# An antibody Fv on the strand surface of ribosomal protein bL21

The binder covers a patch of β-strands and adjoining loops on bL21, a protein of the large ribosomal subunit, here from candidate phyla bacteria. Small and hydrophobic side chains lie among lysines, an arginine and several acidic residues on this surface. The binder is an antibody Fv, and each trial is compared with the baseline, the best design so far. All structures and outcomes come from computation, and none is measured in an experiment.

Target sequence: MSKYAIIETGGKQYRVEEGQPVITERLPDSQAGSKVAFDRVLVIGAEGKTKIGQPYVKGAKVSGTVAAEFKGEKIKVFKYKRKTRQARRRGHRQIYTKTLIQEIRG

Starting design: VH: EVQLVQSGAEVKKPGASVKVSCKASGYTFTSYVIHWVRQAPGQGLEWIGGIFAMSGKAIYRRKFQGRVTMTADTSTSTVYMELSSLRSEDTAVYYCARTGKKGIWYWGQGTLVTVSS VL: DVQVTQSPSSLSASVGDRVTITCRSSQSLNPLDIVDFLSWYLHKPGKAPQLLIYEASRRASGVPDRFSGSGSGTDFTLTISSLQPEDFATYYCMQDKSMPLTFGQGTKVEIK

A model of the two together, with the target as the first chain:
Amino acid sequence: MSKYAIIETGGKQYRVEEGQPVITERLPDSQAGSKVAFDRVLVIGAEGKTKIGQPYVKGAKVSGTVAAEFKGEKIKVFKYKRKTRQARRRGHRQIYTKTLIQEIRG
Amino acid sequence: EVQLVQSGAEVKKPGASVKVSCKASGYTFTSYVIHWVRQAPGQGLEWIGGIFAMSGKAIYRRKFQGRVTMTADTSTSTVYMELSSLRSEDTAVYYCARTGKKGIWYWGQGTLVTVSS
Amino acid sequence: DVQVTQSPSSLSASVGDRVTITCRSSQSLNPLDIVDFLSWYLHKPGKAPQLLIYEASRRASGVPDRFSGSGSGTDFTLTISSLQPEDFATYYCMQDKSMPLTFGQGTKVEIK
Repeated sequence: MSKYAIIETGGKQYRVEEGQPVITERLPDSQAGSKVAFDRVLVIGAEGKTKIGQPYVKGAKVSGTVAAEFKGEKIKVFKYKRKTRQARRRGHRQIYTKTLIQEIRG
Repeated sequence: EVQLVQSGAEVKKPGASVKVSCKASGYTFTSYVIHWVRQAPGQGLEWIGGIFAMSGKAIYRRKFQGRVTMTADTSTSTVYMELSSLRSEDTAVYYCARTGKKGIWYWGQGTLVTVSS
Repeated sequence: DVQVTQSPSSLSASVGDRVTITCRSSQSLNPLDIVDFLSWYLHKPGKAPQLLIYEASRRASGVPDRFSGSGSGTDFTLTISSLQPEDFATYYCMQDKSMPLTFGQGTKVEIK
């Protein structure tokens, strides 16, 4: 069975597994082919052993290679400007990073 | 144990194509990128491209864009690199390699491609 | 693209000498200040490259203590504290922060 970890990045937590992709919010300075690392590792699990951080597992790192950067679906921005003519304008599309996780060290 | 076993040496004429195979074993094939690197006689190491085995997506060095194609066959755990429009300067030993944990690269044994008239 | 440049291109040295090779990257190799994606390889004709140092400063398994790496960000150094006969070879830095992966042009260490 592959190792897994729970990592924290961008204020969110993600479960990652060695050899599997993870989709996160955009990572800075990362394009397809970029290597990335994460050191805020909350949990590491492997073959009957679990390490739990306080809050982070000391010395742990997770690394991988970015497979893609992509935009999500366009979201509708509006909350009805009920009483105001608030300008809405939002063609906002959240950018995501898909990363192939290659090593969970800890 | 991680192993990458490449196809045998090739002799080609200018203008032809060559397709080198790299069969992987000892790990989950789809979990890693396979890179191709070459070394021409008397030259340094040159990265050609890399392929994500999971998706089949490849990224090529600009110099080779348009002449190189990398493919992956998950059913046989094999990556292929095809280089077309061969020139004499393409004579080199071609390696496939997988990066590993702790920066260790697992290299294939190399495939000599000779381009001569 | 990320370029890496080594200095010097070659050097002559005697057994026992301290050897220093530098590698400079056109972009920072330590995104988020977590890991430097820079490796050092030793290469001899007819053999696959041998990893010496990964993550700028970590010695690969089985690599003697005389090899050390230092530096961060854009400037990196490989040091051989006391050169041995088997160390006459060509040395490469390589960045794997982003594709295309790039090698330095190499530093040939020759016997004096």

The prefixes H: and L: mark the binder's heavy and light chains, and residues without a prefix belong to the target. Numbering is sequential along each chain and follows no antibody scheme.

## The light-chain loops and CDR-H1

Trial 1 pairs L:I34G with L:S98R and is predicted to be a neutral change. In CDR-L1, L:Ile34 rests against Ala37, Phe38, Asp39 and Lys61, and its backbone forms a hydrogen bond to Lys61. Glycine keeps no steady contact. In CDR-L3, the new arginine only grazes Gly33 and Ser34, as the serine does, along with Asp29 and Gln31. Nearby, L:Pro31 meets Asp29, L:Asp33 meets Ala37, and L:Lys97 gains a hydrogen bond to the Lys35 backbone, which may offset the missing isoleucine. Neither replacement is kept.

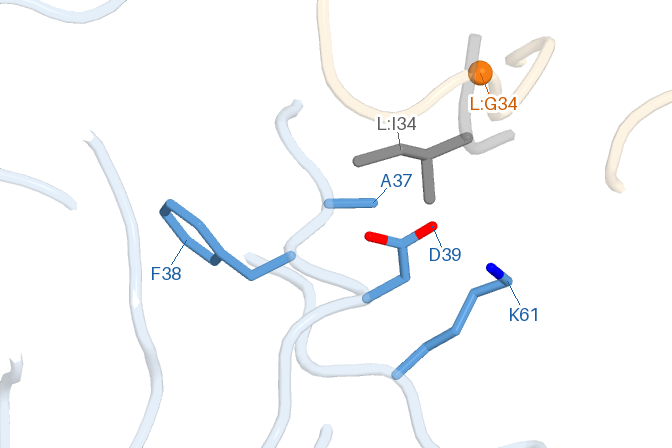
L:I34G is shown with Ala37, Phe38, Asp39 and Lys61, with the old side chain in gray, the new residue in orange and the target residues in blue. Throughout, dashed lines are the polar contacts of just the one model drawn; some don't hold up in repeat predictions, and the text doesn't count them.

Trial 2 makes H:Y32H, and relative to the baseline, predicted binding improves. The CDR-H1 tyrosine lies against Gln102, whereas the smaller histidine only brushes Leu100. The contacts do not explain the gain. H:His32 enters the baseline.

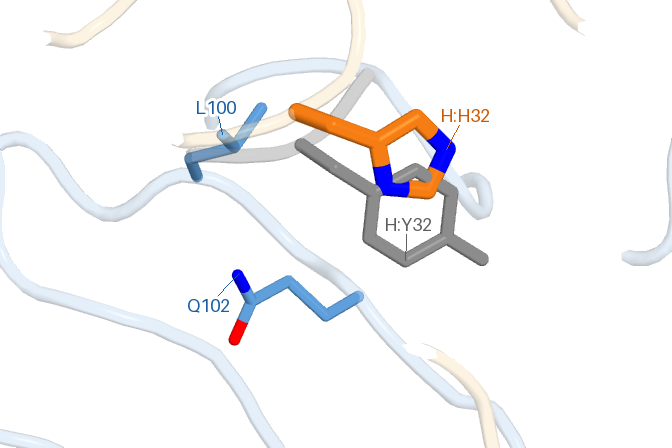
H:Y32H is shown with target residues Leu100 and Gln102.

In trial 3, L:R58E keeps modelled affinity at about the baseline level. L:Arg58 in CDR-L2 sits close to Lys61 and Arg105, which share its positive charge. Glutamate removes that repulsion but finds no stable partner, and L:Ile34 loses both its packing and its backbone hydrogen bond with Lys61. These effects may cancel, and the arginine stays.

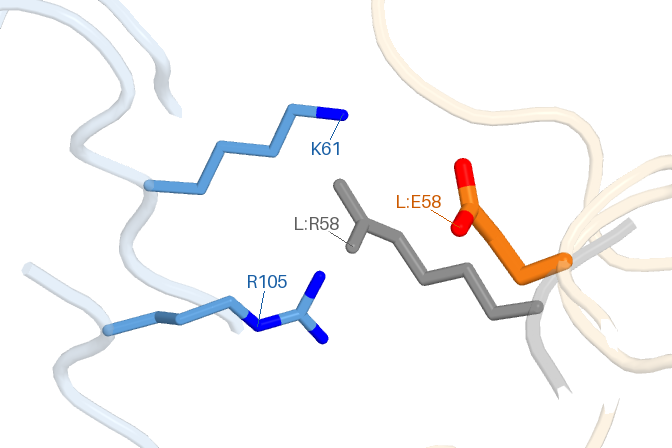
L:R58E is shown with target residues Lys61 and Arg105.

Trial 4 puts L:P31F on the binder, and computed binding is up against the baseline. The CDR-L1 proline scarcely reaches Lys35, while phenylalanine settles against Val36 and Ala37. An aromatic ring suits these nonpolar strand residues, and covering them plausibly accounts for the gain. In addition, L:Glu55 gains a salt bridge with Lys61, although L:Ile34 loses its hydrogen bond to that lysine and L:Val35 leaves Ala37 and Lys61. L:Phe31 is carried forward.

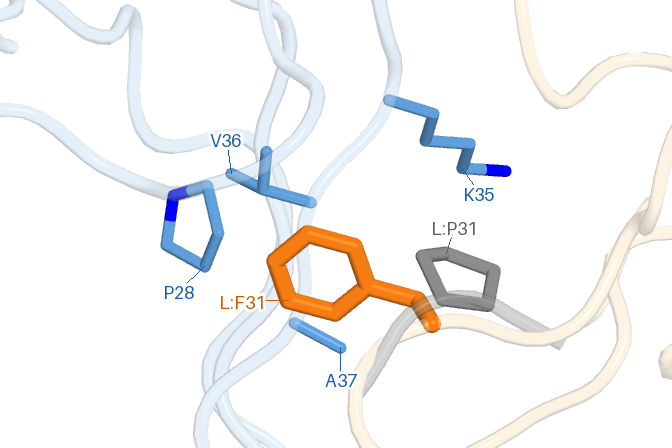
L:P31F is shown with target residues Pro28, Lys35, Val36 and Ala37.

Trial 5 combines L:R58K and L:S98R, which in terms of predicted binding is neither a gain nor a loss. Unlike L:Arg58, which lies near Lys61 and Arg105, the lysine has no lasting target contact. L:Arg98 trades the serine's faint contact with Gly33 and Ser34 for a salt bridge with Glu17 and packing against Gln20. The Fv docks differently, however, so these contacts are not simple additions to the old interface. The baseline is unchanged.

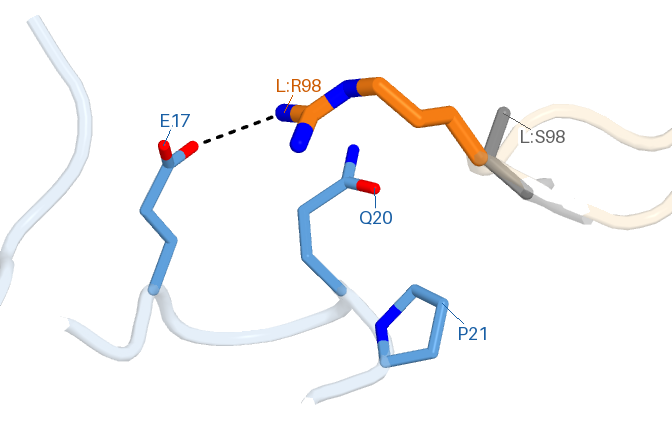
L:S98R is shown with target residues Glu17, Gln20 and Pro21, with the old binder superimposed on the new pose.

Trial 6, L:I34D, gives what is predicted to be a far worse binder. Aspartate forms a salt bridge with Lys61, but it gives up the isoleucine's packing across Ala37, Phe38, Asp39 and Lys61 and brings a negative charge close to Asp39. The losses spread: L:Leu32 leaves Pro28, and the salt bridges from L:Glu55 to Lys61 and from L:Lys97 to Asp29 disappear. Because glycine is tolerated here in trial 1, albeit with a second replacement, the misplaced charge is a likelier cause than lost packing alone. L:Ile34 is retained.

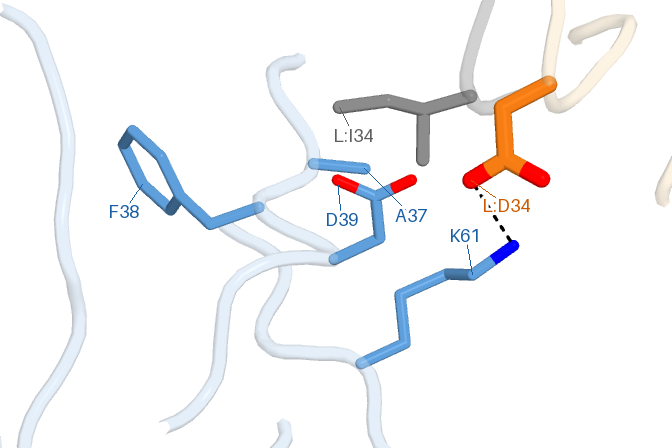
L:I34D is shown with target residues Ala37, Phe38, Asp39 and Lys61.

Trial 7 makes L:K97Y, and modelled binding persists essentially unchanged. L:Lys97 in CDR-L3 has a salt bridge with Asp29 and a backbone-to-backbone hydrogen bond with Lys35. With tyrosine, the Fv adopts another pose, in which this residue makes neither interaction and only skims Pro21 and Lys98. The tie therefore compares different arrangements and does not show that the lysine's contacts are dispensable. The tyrosine is not kept.

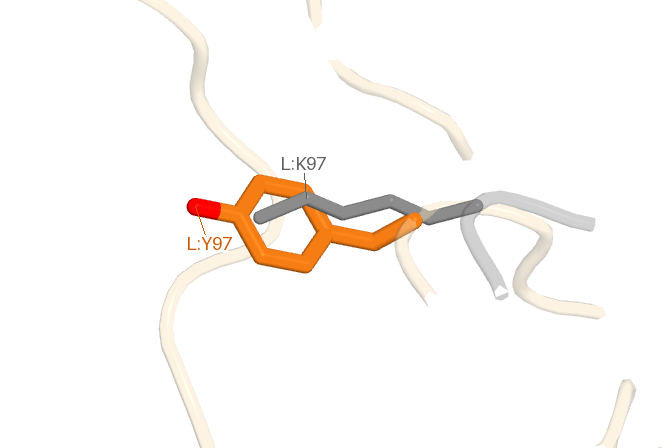
L:K97Y is shown with the old binder superimposed on the new pose and no target residue near enough to draw.

## CDR-H2, CDR-H3 and their neighbours along the strands

In trial 8, H:F52L leaves expected affinity close to the baseline. The ring of H:Phe52 in CDR-H2 spans Thr65, Val66 and Ala67, of which leucine reaches only Ala67. L:Met99 also loses its backbone hydrogen bond with Gly33. New packing may compensate, as H:Val33 meets Thr65, H:Lys57 meets Ala32 and L:Asp96 meets Lys35. The phenylalanine remains.

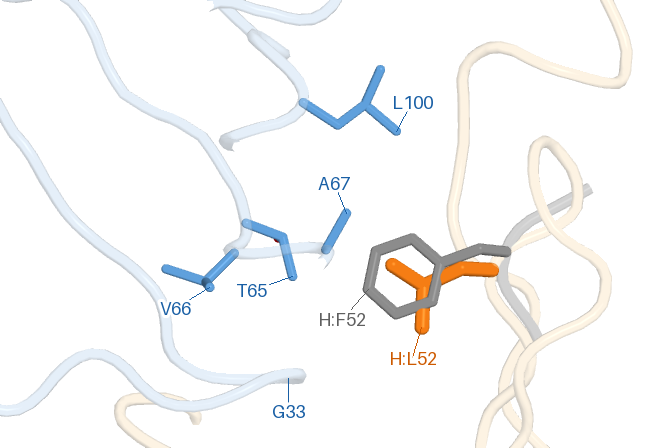
H:F52L is shown with target residues Gly33, Thr65, Val66, Ala67 and Leu100.

Trial 9 introduces H:K101N, and computed binding is flat against the baseline. The CDR-H3 lysine forms a salt bridge with Glu18 and lies along Glu103, whereas the shorter, neutral asparagine only just reaches Gln102 and Glu103. Elsewhere, L:Arg58 comes to rest on Arg105, and L:Glu55 approaches the similarly charged Glu103. The Glu18 bridge may contribute little overall, as is common for ion pairs that compete with water. The baseline keeps its lysine.

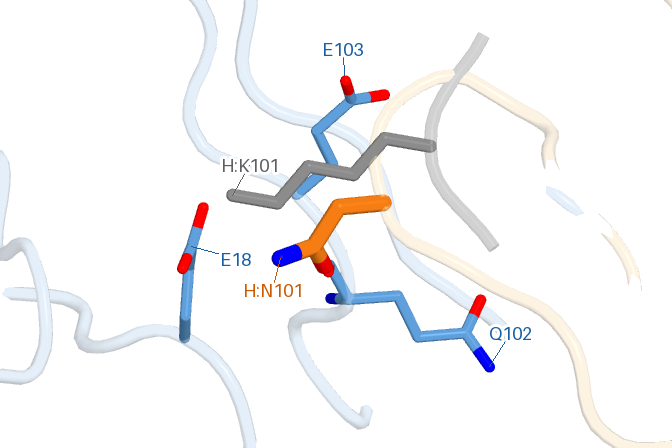
H:K101N is shown with target residues Glu18, Gln102 and Glu103.

Trial 10 combines H:H32Y and H:M54D and is, in terms of predicted binding, an improvement over the baseline. The restored tyrosine lies against Gln102 again, in place of the histidine's slight contact with Leu100. In CDR-H2, the packing of H:Met54 against Pro21 gives way to a salt bridge from H:Asp54 to Lys98, while H:Ile59 loosens from Ala32. The new charge pair is a plausible contributor, particularly since trial 2 favors histidine over tyrosine, but no variant isolates it. Both replacements are carried forward.

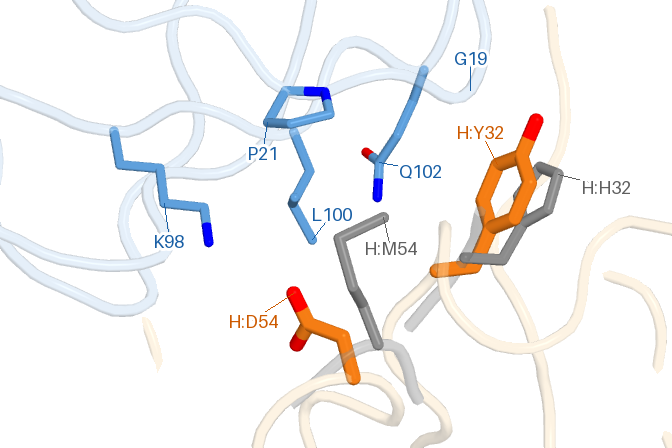
H:M54D and H:H32Y are shown with target residues Gly19, Pro21, Lys98, Leu100 and Gln102.

Trial 11 pairs H:T99N with L:I34F, and the result is expected to bind far worse. In CDR-H3, threonine and asparagine alike make only marginal contact with Gln102. L:Phe34 covers the same residues as isoleucine, namely Ala37, Phe38, Asp39 and Lys61, but L:Leu32 comes away from Pro28 and L:Phe37 from Val36. The larger ring may displace its CDR-L1 neighbours, although the heavy-chain replacement cannot be excluded as a cause. Both are discarded.

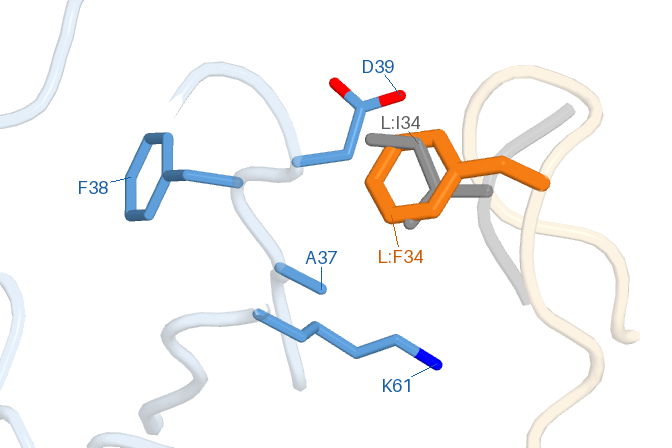
L:I34F is shown with target residues Ala37, Phe38, Asp39 and Lys61.

## Around the target segment from Pro28 to Ala37

Trial 12 makes L:K97M, and relative to the baseline, modelled binding deteriorates. In this baseline, L:Lys97 pairs its backbone with that of Lys35. Methionine is similar in length but uncharged, and it ends up in glancing contact with Pro21 and Lys98 as the Fv takes a different pose. Tyrosine also changes the pose, which suggests that lysine helps to position the binder. The contacts do not reveal why only methionine carries a penalty. L:Lys97 stays.

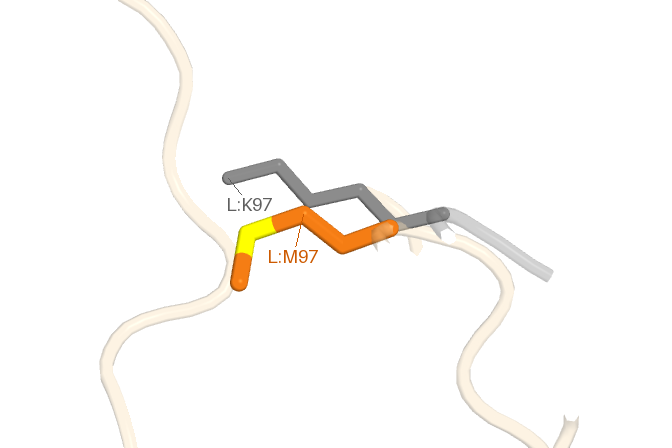
L:K97M is shown with the old binder overlaid on the new pose and no target residue within drawing range.

In trial 13, H:I59M sharply lowers predicted affinity for the target. At this CDR-H2 position, both isoleucine and methionine only graze Ala32 and Gly33, so direct contacts do not account for the drop. The pose shifts, and one possibility is that the branched, less flexible isoleucine helps to seat the heavy chain. The replacement is dropped.

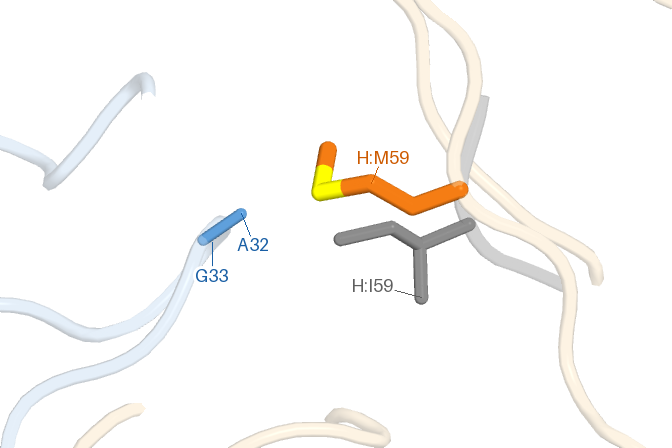
H:I59M is shown with target residues Ala32 and Gly33.

Trial 14 places H:F52V on the binder, and computed binding is down against the baseline. H:Phe52 now covers Leu100 as well as Thr65, Val66 and Ala67, and valine holds only Ala67. As with leucine, L:Met99 loses its backbone hydrogen bond with Gly33 and L:Asp96 gains packing against Lys35. This time the extra heavy-chain contacts do not appear, and L:Glu55 moves near the like charge of Glu103. Valine may thus lose more and recover less than leucine, though the two trials have different baselines. H:Phe52 is retained.

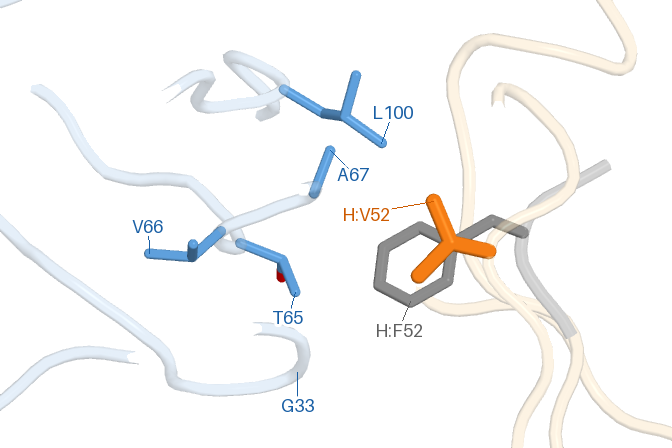
H:F52V is shown with target residues Gly33, Thr65, Val66, Ala67 and Leu100.

Trial 15, L:F31Y, is a step up from the baseline in predicted binding. Tyrosine preserves the ring's contact with Val36 and Ala37, extends it to Asp29 and forms a hydrogen bond to the Pro28 backbone. The added hydroxyl appears to suit a site where nonpolar strand residues border an accessible loop backbone. Elsewhere, H:Ile59 returns to Ala32, L:Asp96 lies against Lys35, and L:Glu55 comes close to Glu103. The replacement is kept.

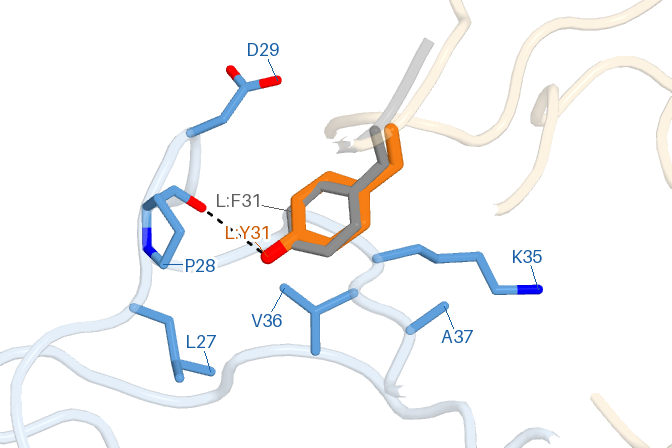
L:F31Y is shown with target residues Leu27, Pro28, Asp29, Lys35, Val36 and Ala37.

## The interface as a whole

The design from trial 15 is the best overall. It is predicted to bind far better than the start, and its interface is modelled with confidence. Because H:Tyr32 is restored along the way, its only net replacements are H:M54D and L:P31Y.

Final design: VH: EVQLVQSGAEVKKPGASVKVSCKASGYTFTSYVIHWVRQAPGQGLEWIGGIFADSGKAIYRRKFQGRVTMTADTSTSTVYMELSSLRSEDTAVYYCARTGKKGIWYWGQGTLVTVSS VL: DVQVTQSPSSLSASVGDRVTITCRSSQSLNYLDIVDFLSWYLHKPGKAPQLLIYEASRRASGVPDRFSGSGSGTDFTLTISSLQPEDFATYYCMQDKSMPLTFGQGTKVEIK

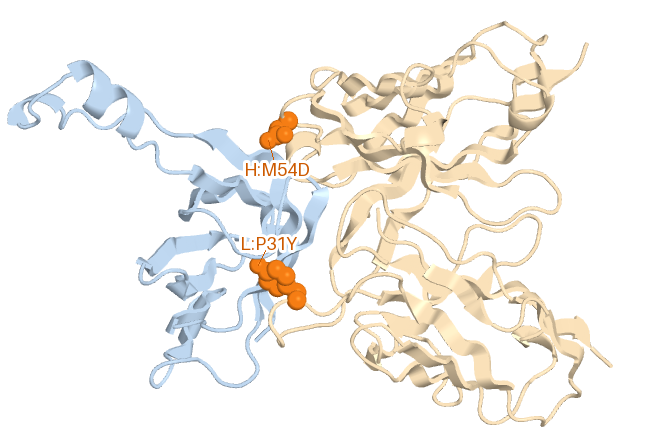
The final complex is shown with the target in pale blue, the binder in pale orange and the side chains that differ from the start as orange spheres.

The predictions favor aromatic cover of the target's strands. The clearest case is light-chain position 31, where a ring over Val36 and Ala37 outperforms proline, and a tyrosine that also reaches the Pro28 backbone does better still. H:Phe52 covers Thr65 to Ala67 and Leu100, and the position appears to need a sizeable hydrophobic side chain, since leucine is tolerated and valine is disfavored. L:Ile34 suits the patch from Ala37 to Asp39, with L:Leu32 on Pro28 and L:Phe37 on Lys35 and Val36 nearby.

Around this packing, the favored design matches the target's charges: H:Asp54 with Lys98, L:Glu55 with Lys61 and Arg105, L:Asp96 with Lys35, and L:Lys97 with Asp29. CDR-L3 also pairs its backbone with Gly33 and Lys35. Not every charge matters equally, as replacing H:Lys101 or L:Arg58 leaves predicted binding about the same.

The predictions argue against an acidic residue at light-chain position 34, beside Asp39, and less certainly against a bulky ring there or asparagine at heavy-chain position 99, which are tested only together. They also favor keeping H:Ile59 and L:Lys97, where every replacement tried moves the binder without improving its predicted affinity.